The target is a DUF3793 family protein from Eubacteriales.

Target sequence: MADTVESMLARNCAPVLAGIKPSNLFSCPASCGIQLTAYRGLLESKGIRTFSVCACGSRTLTLVYRERLLRQQLNRADVQDCLRRFGYPVSKGLGSMLAWLQHRVRMEKGFPHEIGCFLGYPMEDVAGFIREKGRNCKCCGMWKVYGDEEYAKYLFEKYEQCSRMFCEHLKQGISFQRILAALPAA

Starting nanobody, numbered sequentially along the chain: QVQLQESGGGVVGPGGSLRLACAFSGRFARFVDIAWFRQTPGEERDFVAAISGIGGTTSYGDFVEGRFTITRDNAKNTVNLQMNFLKPEDTADYYCAAGPSPYGSWGLAYWGQGTQVTVSS

All structures and outcomes here were predicted by computer, and none was measured at the bench.

The first mutant combined F to Y at position 28, in CDR1, with L to V at position 108, in CDR3, and its computed binding went up sharply. F28 had rested against the target's K153, Y154 and E157, and Y28 added E150. V108 grazed the target's M165, where L108 had made no steady contact. The pose also shifted: the binder's R30 formed a salt bridge with E150 and its F31 gained a backbone hydrogen bond to Y154, while V32 and P102 lost packing. Neither replacement can take the credit alone, and both entered the baseline, the best design so far.

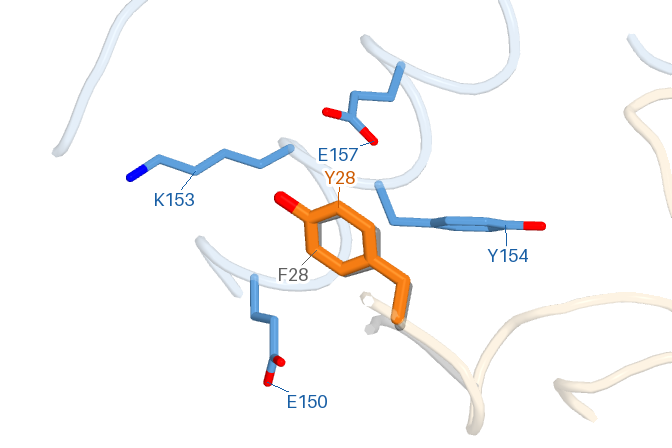
F to Y at position 28 beside E150, K153, Y154 and E157, with the old side chain gray, the new one orange and target residues blue. In every panel, a dashed line is a polar contact in that particular model; only those that persist from model to model count as bonds in the text.

With Y to I at position 28, the design ranked far below that baseline. The tyrosine had lain across a target helix from E150 to E157, whereas isoleucine gave no reliable pose. A short, branched side chain may be unable to cover that stretch.

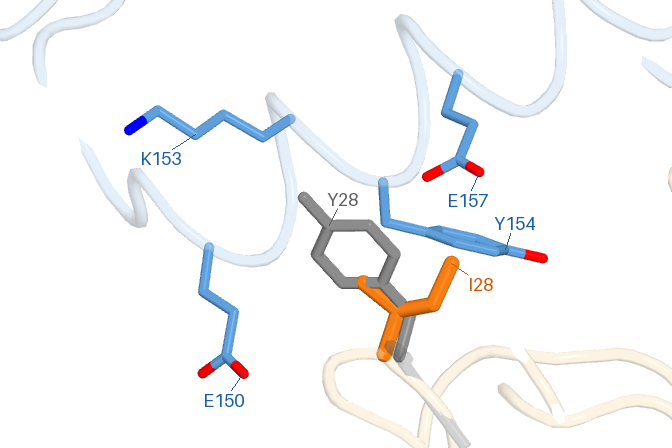
Y to I at position 28, with the target's E150, K153, Y154 and E157.

V to I at position 32, also in CDR1, scored above the baseline and was carried forward. Both side chains only brushed the target's Y154, so the contacts do not explain the gain.

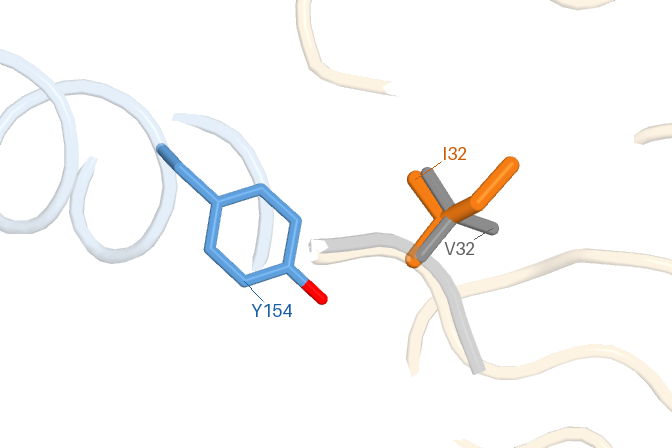
V to I at position 32, next to the target's Y154.

In CDR3, S to N at position 101 lowered computed binding. Asparagine kept the serine's hydrogen bond to the backbone of the target's A18 and also pressed against I20. Since the bond survived, the extra bulk may have been the problem.

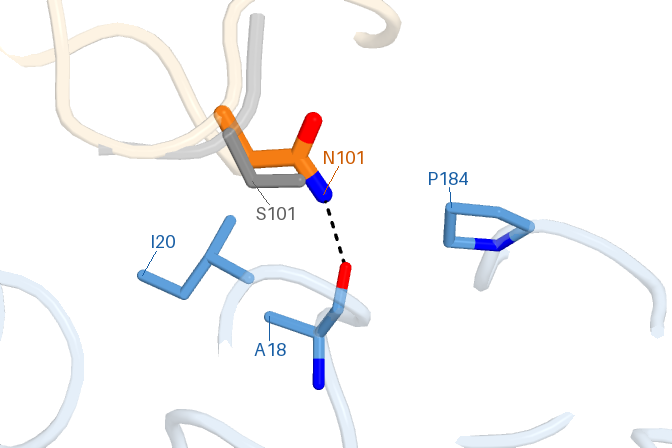
S to N at position 101, with the target's A18, I20 and P184.

G to Y at position 104 ranked higher and joined the baseline. Glycine had offered no lasting contact, but the new CDR3 ring settled against the target's A18, A182, L183 and P184, probably burying nonpolar surface that had gone unused. Elsewhere, the binder's Y28 gained a hydrogen bond to E157 and left K153. Its W106 picked up I174 while giving up F166 and a hydrogen bond to the A182 backbone.

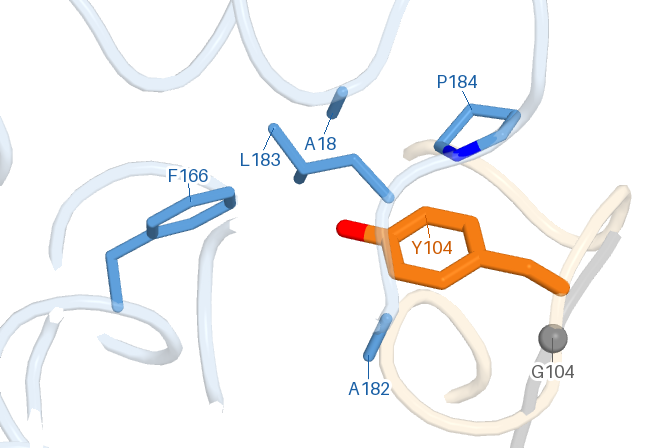
G to Y at position 104, among the target's A18, F166, A182, L183 and P184.

Computed binding went down with I to Y at position 32. The tyrosine packed against the target's Y154, as isoleucine now did, and hydrogen-bonded to E157. The binder's Y28 lost its own bond to E157, however, so the larger residue may simply have competed with a neighbour.

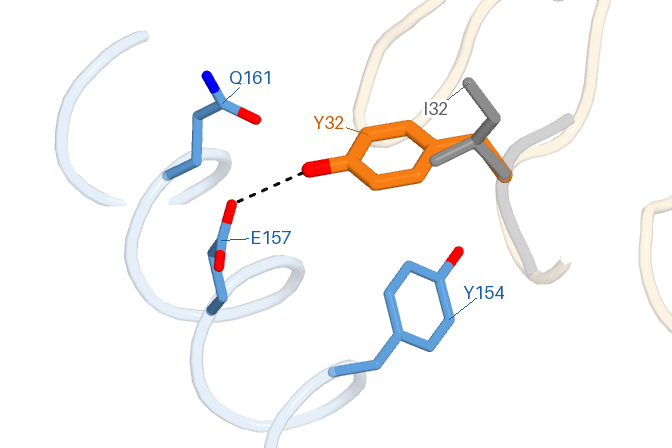
I to Y at position 32, near the target's Y154, E157 and Q161.

Y to F at position 103 scored about level with the baseline and was not kept. In the starting design this CDR3 tyrosine had touched the target's M165, F166 and H169, but by now neither ring made steady contact, which would leave the hydroxyl little to do.

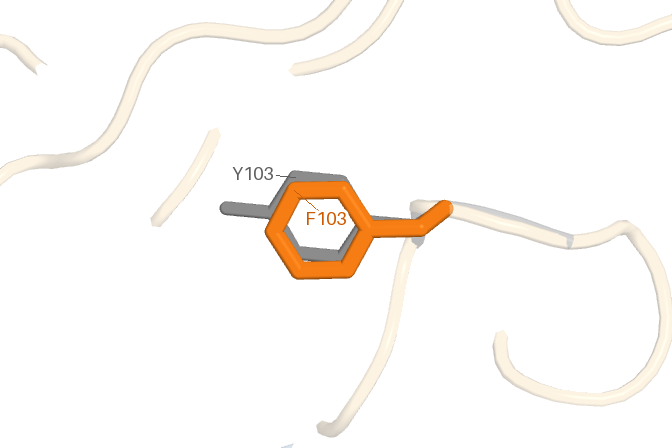
Y to F at position 103, with no target residue close enough to draw.

The next mutant paired S to W at position 101 with W to Y at position 106, and it ranked far lower. W101 leaned on the target's I20 and P184 but lacked the serine's hydrogen bond to A18, and the binder's Y104 lost A18 too. Y106 formed hydrogen bonds with H169 and R178, yet no longer packed against R178 or I179 as tryptophan had. Either replacement, or both, could have caused the drop.

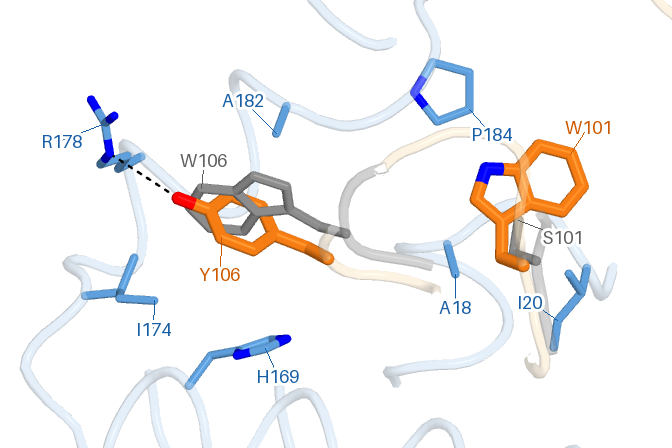
S to W at position 101 and W to Y at position 106, with the target's A18, I20, H169, I174, R178, A182 and P184.

F to V at position 31 sent computed binding steeply down. This CDR1 phenylalanine had packed against the target's E150, Y151 and Y154, with a backbone hydrogen bond to Y154. Valine still touched both tyrosines but lost E150 and the bond, suggesting that a small greasy group cannot substitute for a broad ring here.

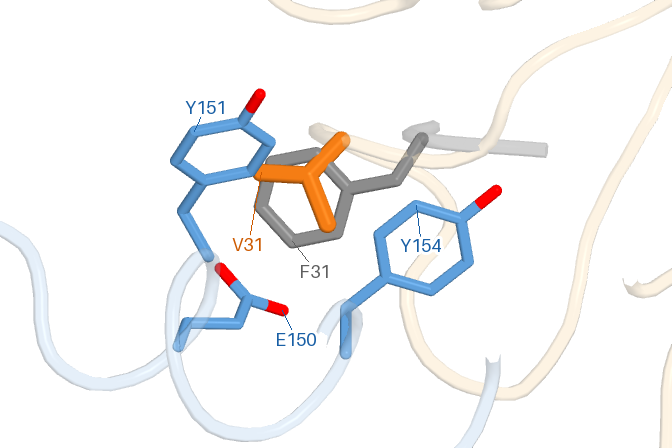
F to V at position 31, facing the target's E150, Y151 and Y154.

Y to F at position 104 scored below the baseline. The ring kept the target's A18, L183 and P184 and exchanged A182 for F166. The tyrosine had shown no hydrogen bond to the target, so its hydroxyl may instead have influenced how the ring sat.

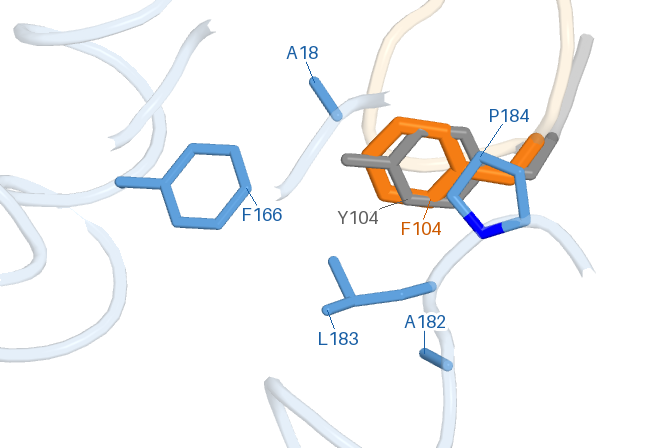
Y to F at position 104, with the target's A18, F166, A182, L183 and P184.

After S to D at position 101, the design ranked much lower. Aspartate touched the target's A18 and I20 without making the backbone hydrogen bond, and the binder's Y104 came away from A18 and A182. A carboxylate cannot normally donate a hydrogen bond and is costly to bury, which plausibly added to the trouble with bulk at this site.

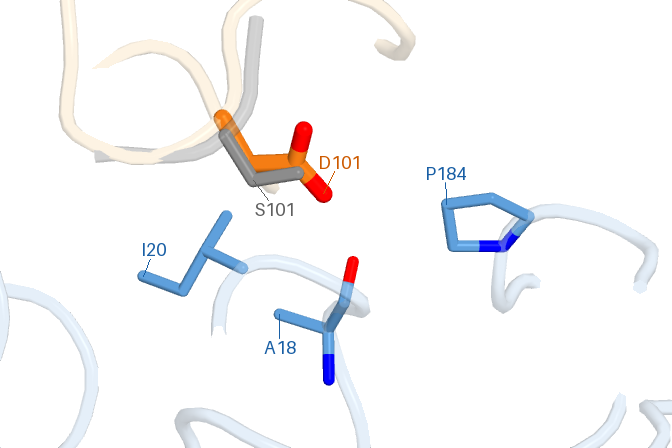
S to D at position 101, beside the target's A18, I20 and P184.

G to I at position 107, in CDR3, scored well below the baseline. Glycine had only skimmed the target's M165. Isoleucine reached A18, but the binder's S101 and Y104 both lost their packing there. The loop may need glycine's small size or flexibility to seat those neighbours.

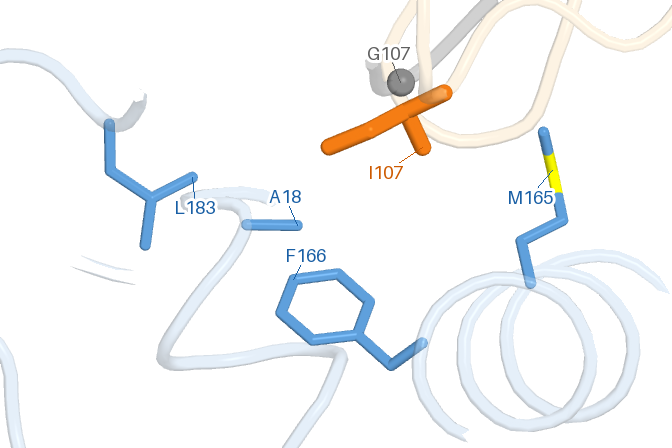
G to I at position 107, with the target's A18, M165, F166 and L183.

Y to E at position 110 left computed binding essentially unchanged, and the baseline stood. The tyrosine, at the end of CDR3, had hydrogen-bonded to the target's Q161, while glutamate found no steady partner. The binder's A109 also lost touch with M165, so these contacts seem to have contributed little.

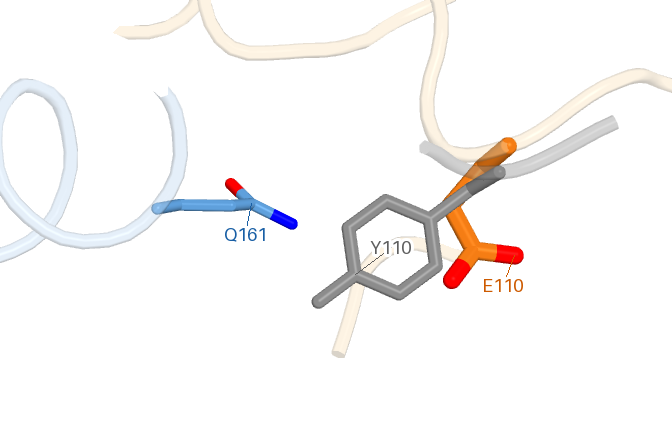
Y to E at position 110, near the target's Q161.

The mutant with F to S at position 31 ranked far lower. Of the ring's contacts with the target's E150, Y151 and Y154, serine retained just a glancing touch on Y154. The binder's Y28 and R30 both lost E150 as well, as though F31 had been holding much of CDR1 in place.

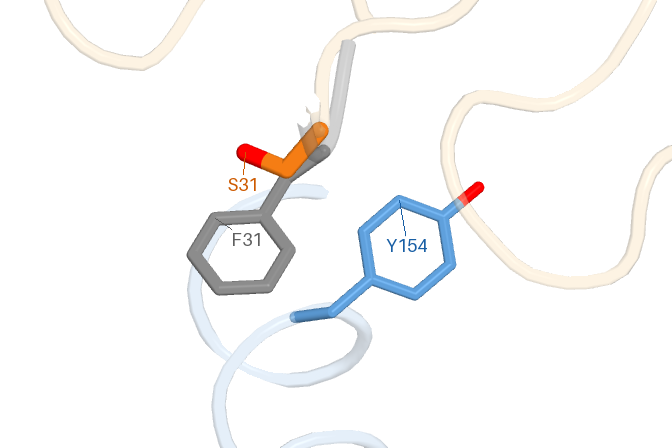
F to S at position 31 beside the target's Y154, with the old binder laid onto the new pose.

Y to V at position 28 brought computed binding down. Valine reached only the target's Y154, giving up the packing against E150 and E157 and the hydrogen bond to E157. The binder's F31 also lost its backbone bond. As with isoleucine, the likely shortfall was reach.

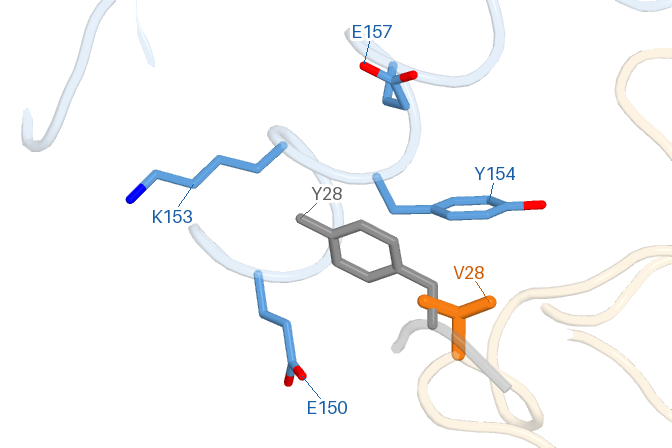
Y to V at position 28, with the target's E150, K153, Y154 and E157.

W to I at position 106 scored below the baseline. Tryptophan had spanned the target's H169, I174, R178, I179 and A182. Isoleucine gained a backbone hydrogen bond to H169 but let go of I174 and R178, so the breadth of the indole ring appears to have mattered more than the extra bond.

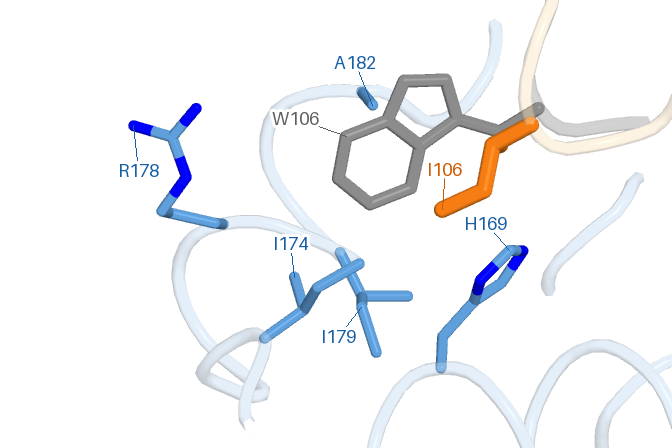
W to I at position 106, among the target's H169, I174, R178, I179 and A182.

With Y to D at position 28, computed binding fell a long way. The ring's packing and hydrogen bond disappeared, and aspartate placed a negative charge close to the target's E150. Repulsion probably compounded the lost contact.

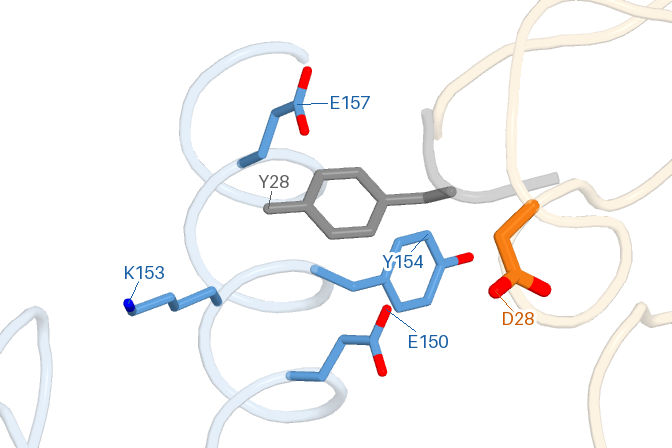
Y to D at position 28, near the target's E150, K153, Y154 and E157.

F to E at position 31 ranked far below the baseline. No dependable pose emerged, so there were no new contacts to compare. Losing the ring that lay against the target's Y151 and Y154, and bringing an acid toward E150, are both plausible causes.

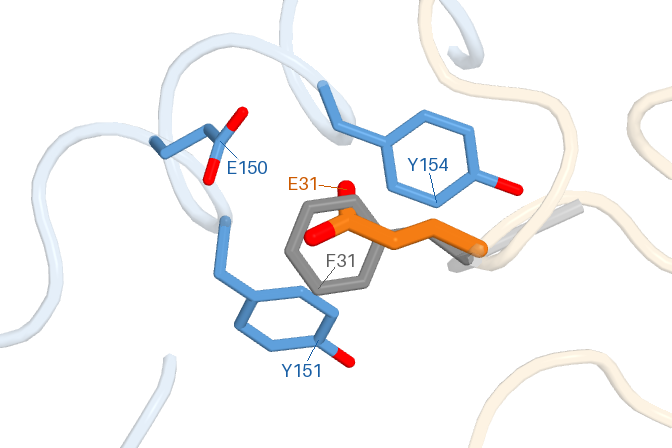
F to E at position 31 with the target's E150, Y151 and Y154, the variant laid onto the earlier design's pose.

The best design overall carried F to Y at position 28, V to I at position 32, G to Y at position 104 and L to V at position 108. It ranked far above the starting nanobody and had a confidently predicted interface.

Final sequence: QVQLQESGGGVVGPGGSLRLACAFSGRYARFIDIAWFRQTPGEERDFVAAISGIGGTTSYGDFVEGRFTITRDNAKNTVNLQMNFLKPEDTADYYCAAGPSPYYSWGVAYWGQGTQVTVSS

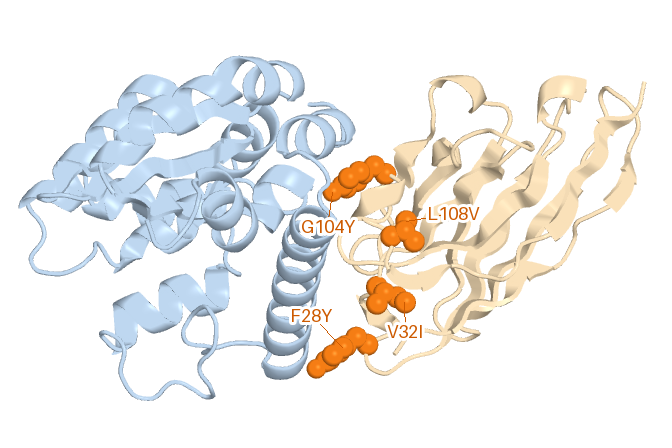
The final complex, with the target pale blue, the binder pale orange and the side chains that differ from the start as orange spheres.

The predictions favor a binder that lays aromatic rings on two parts of this target. Along the helix bearing E150, Y151, Y154 and E157, they favor tyrosine at binder position 28 and phenylalanine at 31, with R30 paired to E150 and a medium-sized isoleucine at 32. Smaller or acidic residues at 28 and 31 are best avoided.

On the largely nonpolar surface formed by the target's A18, I174, I179, A182, L183 and P184, they favor tyrosine at binder position 104 and tryptophan at 106. Those rings were best accompanied by a small serine at 101, bonded to the A18 backbone, and by glycine at 107, while positions 103 and 110 tolerated the replacements tried. Added bulk at 32, 101 or 107 is disfavored: it made new contacts, but computed binding went down, often as neighbouring residues lost theirs.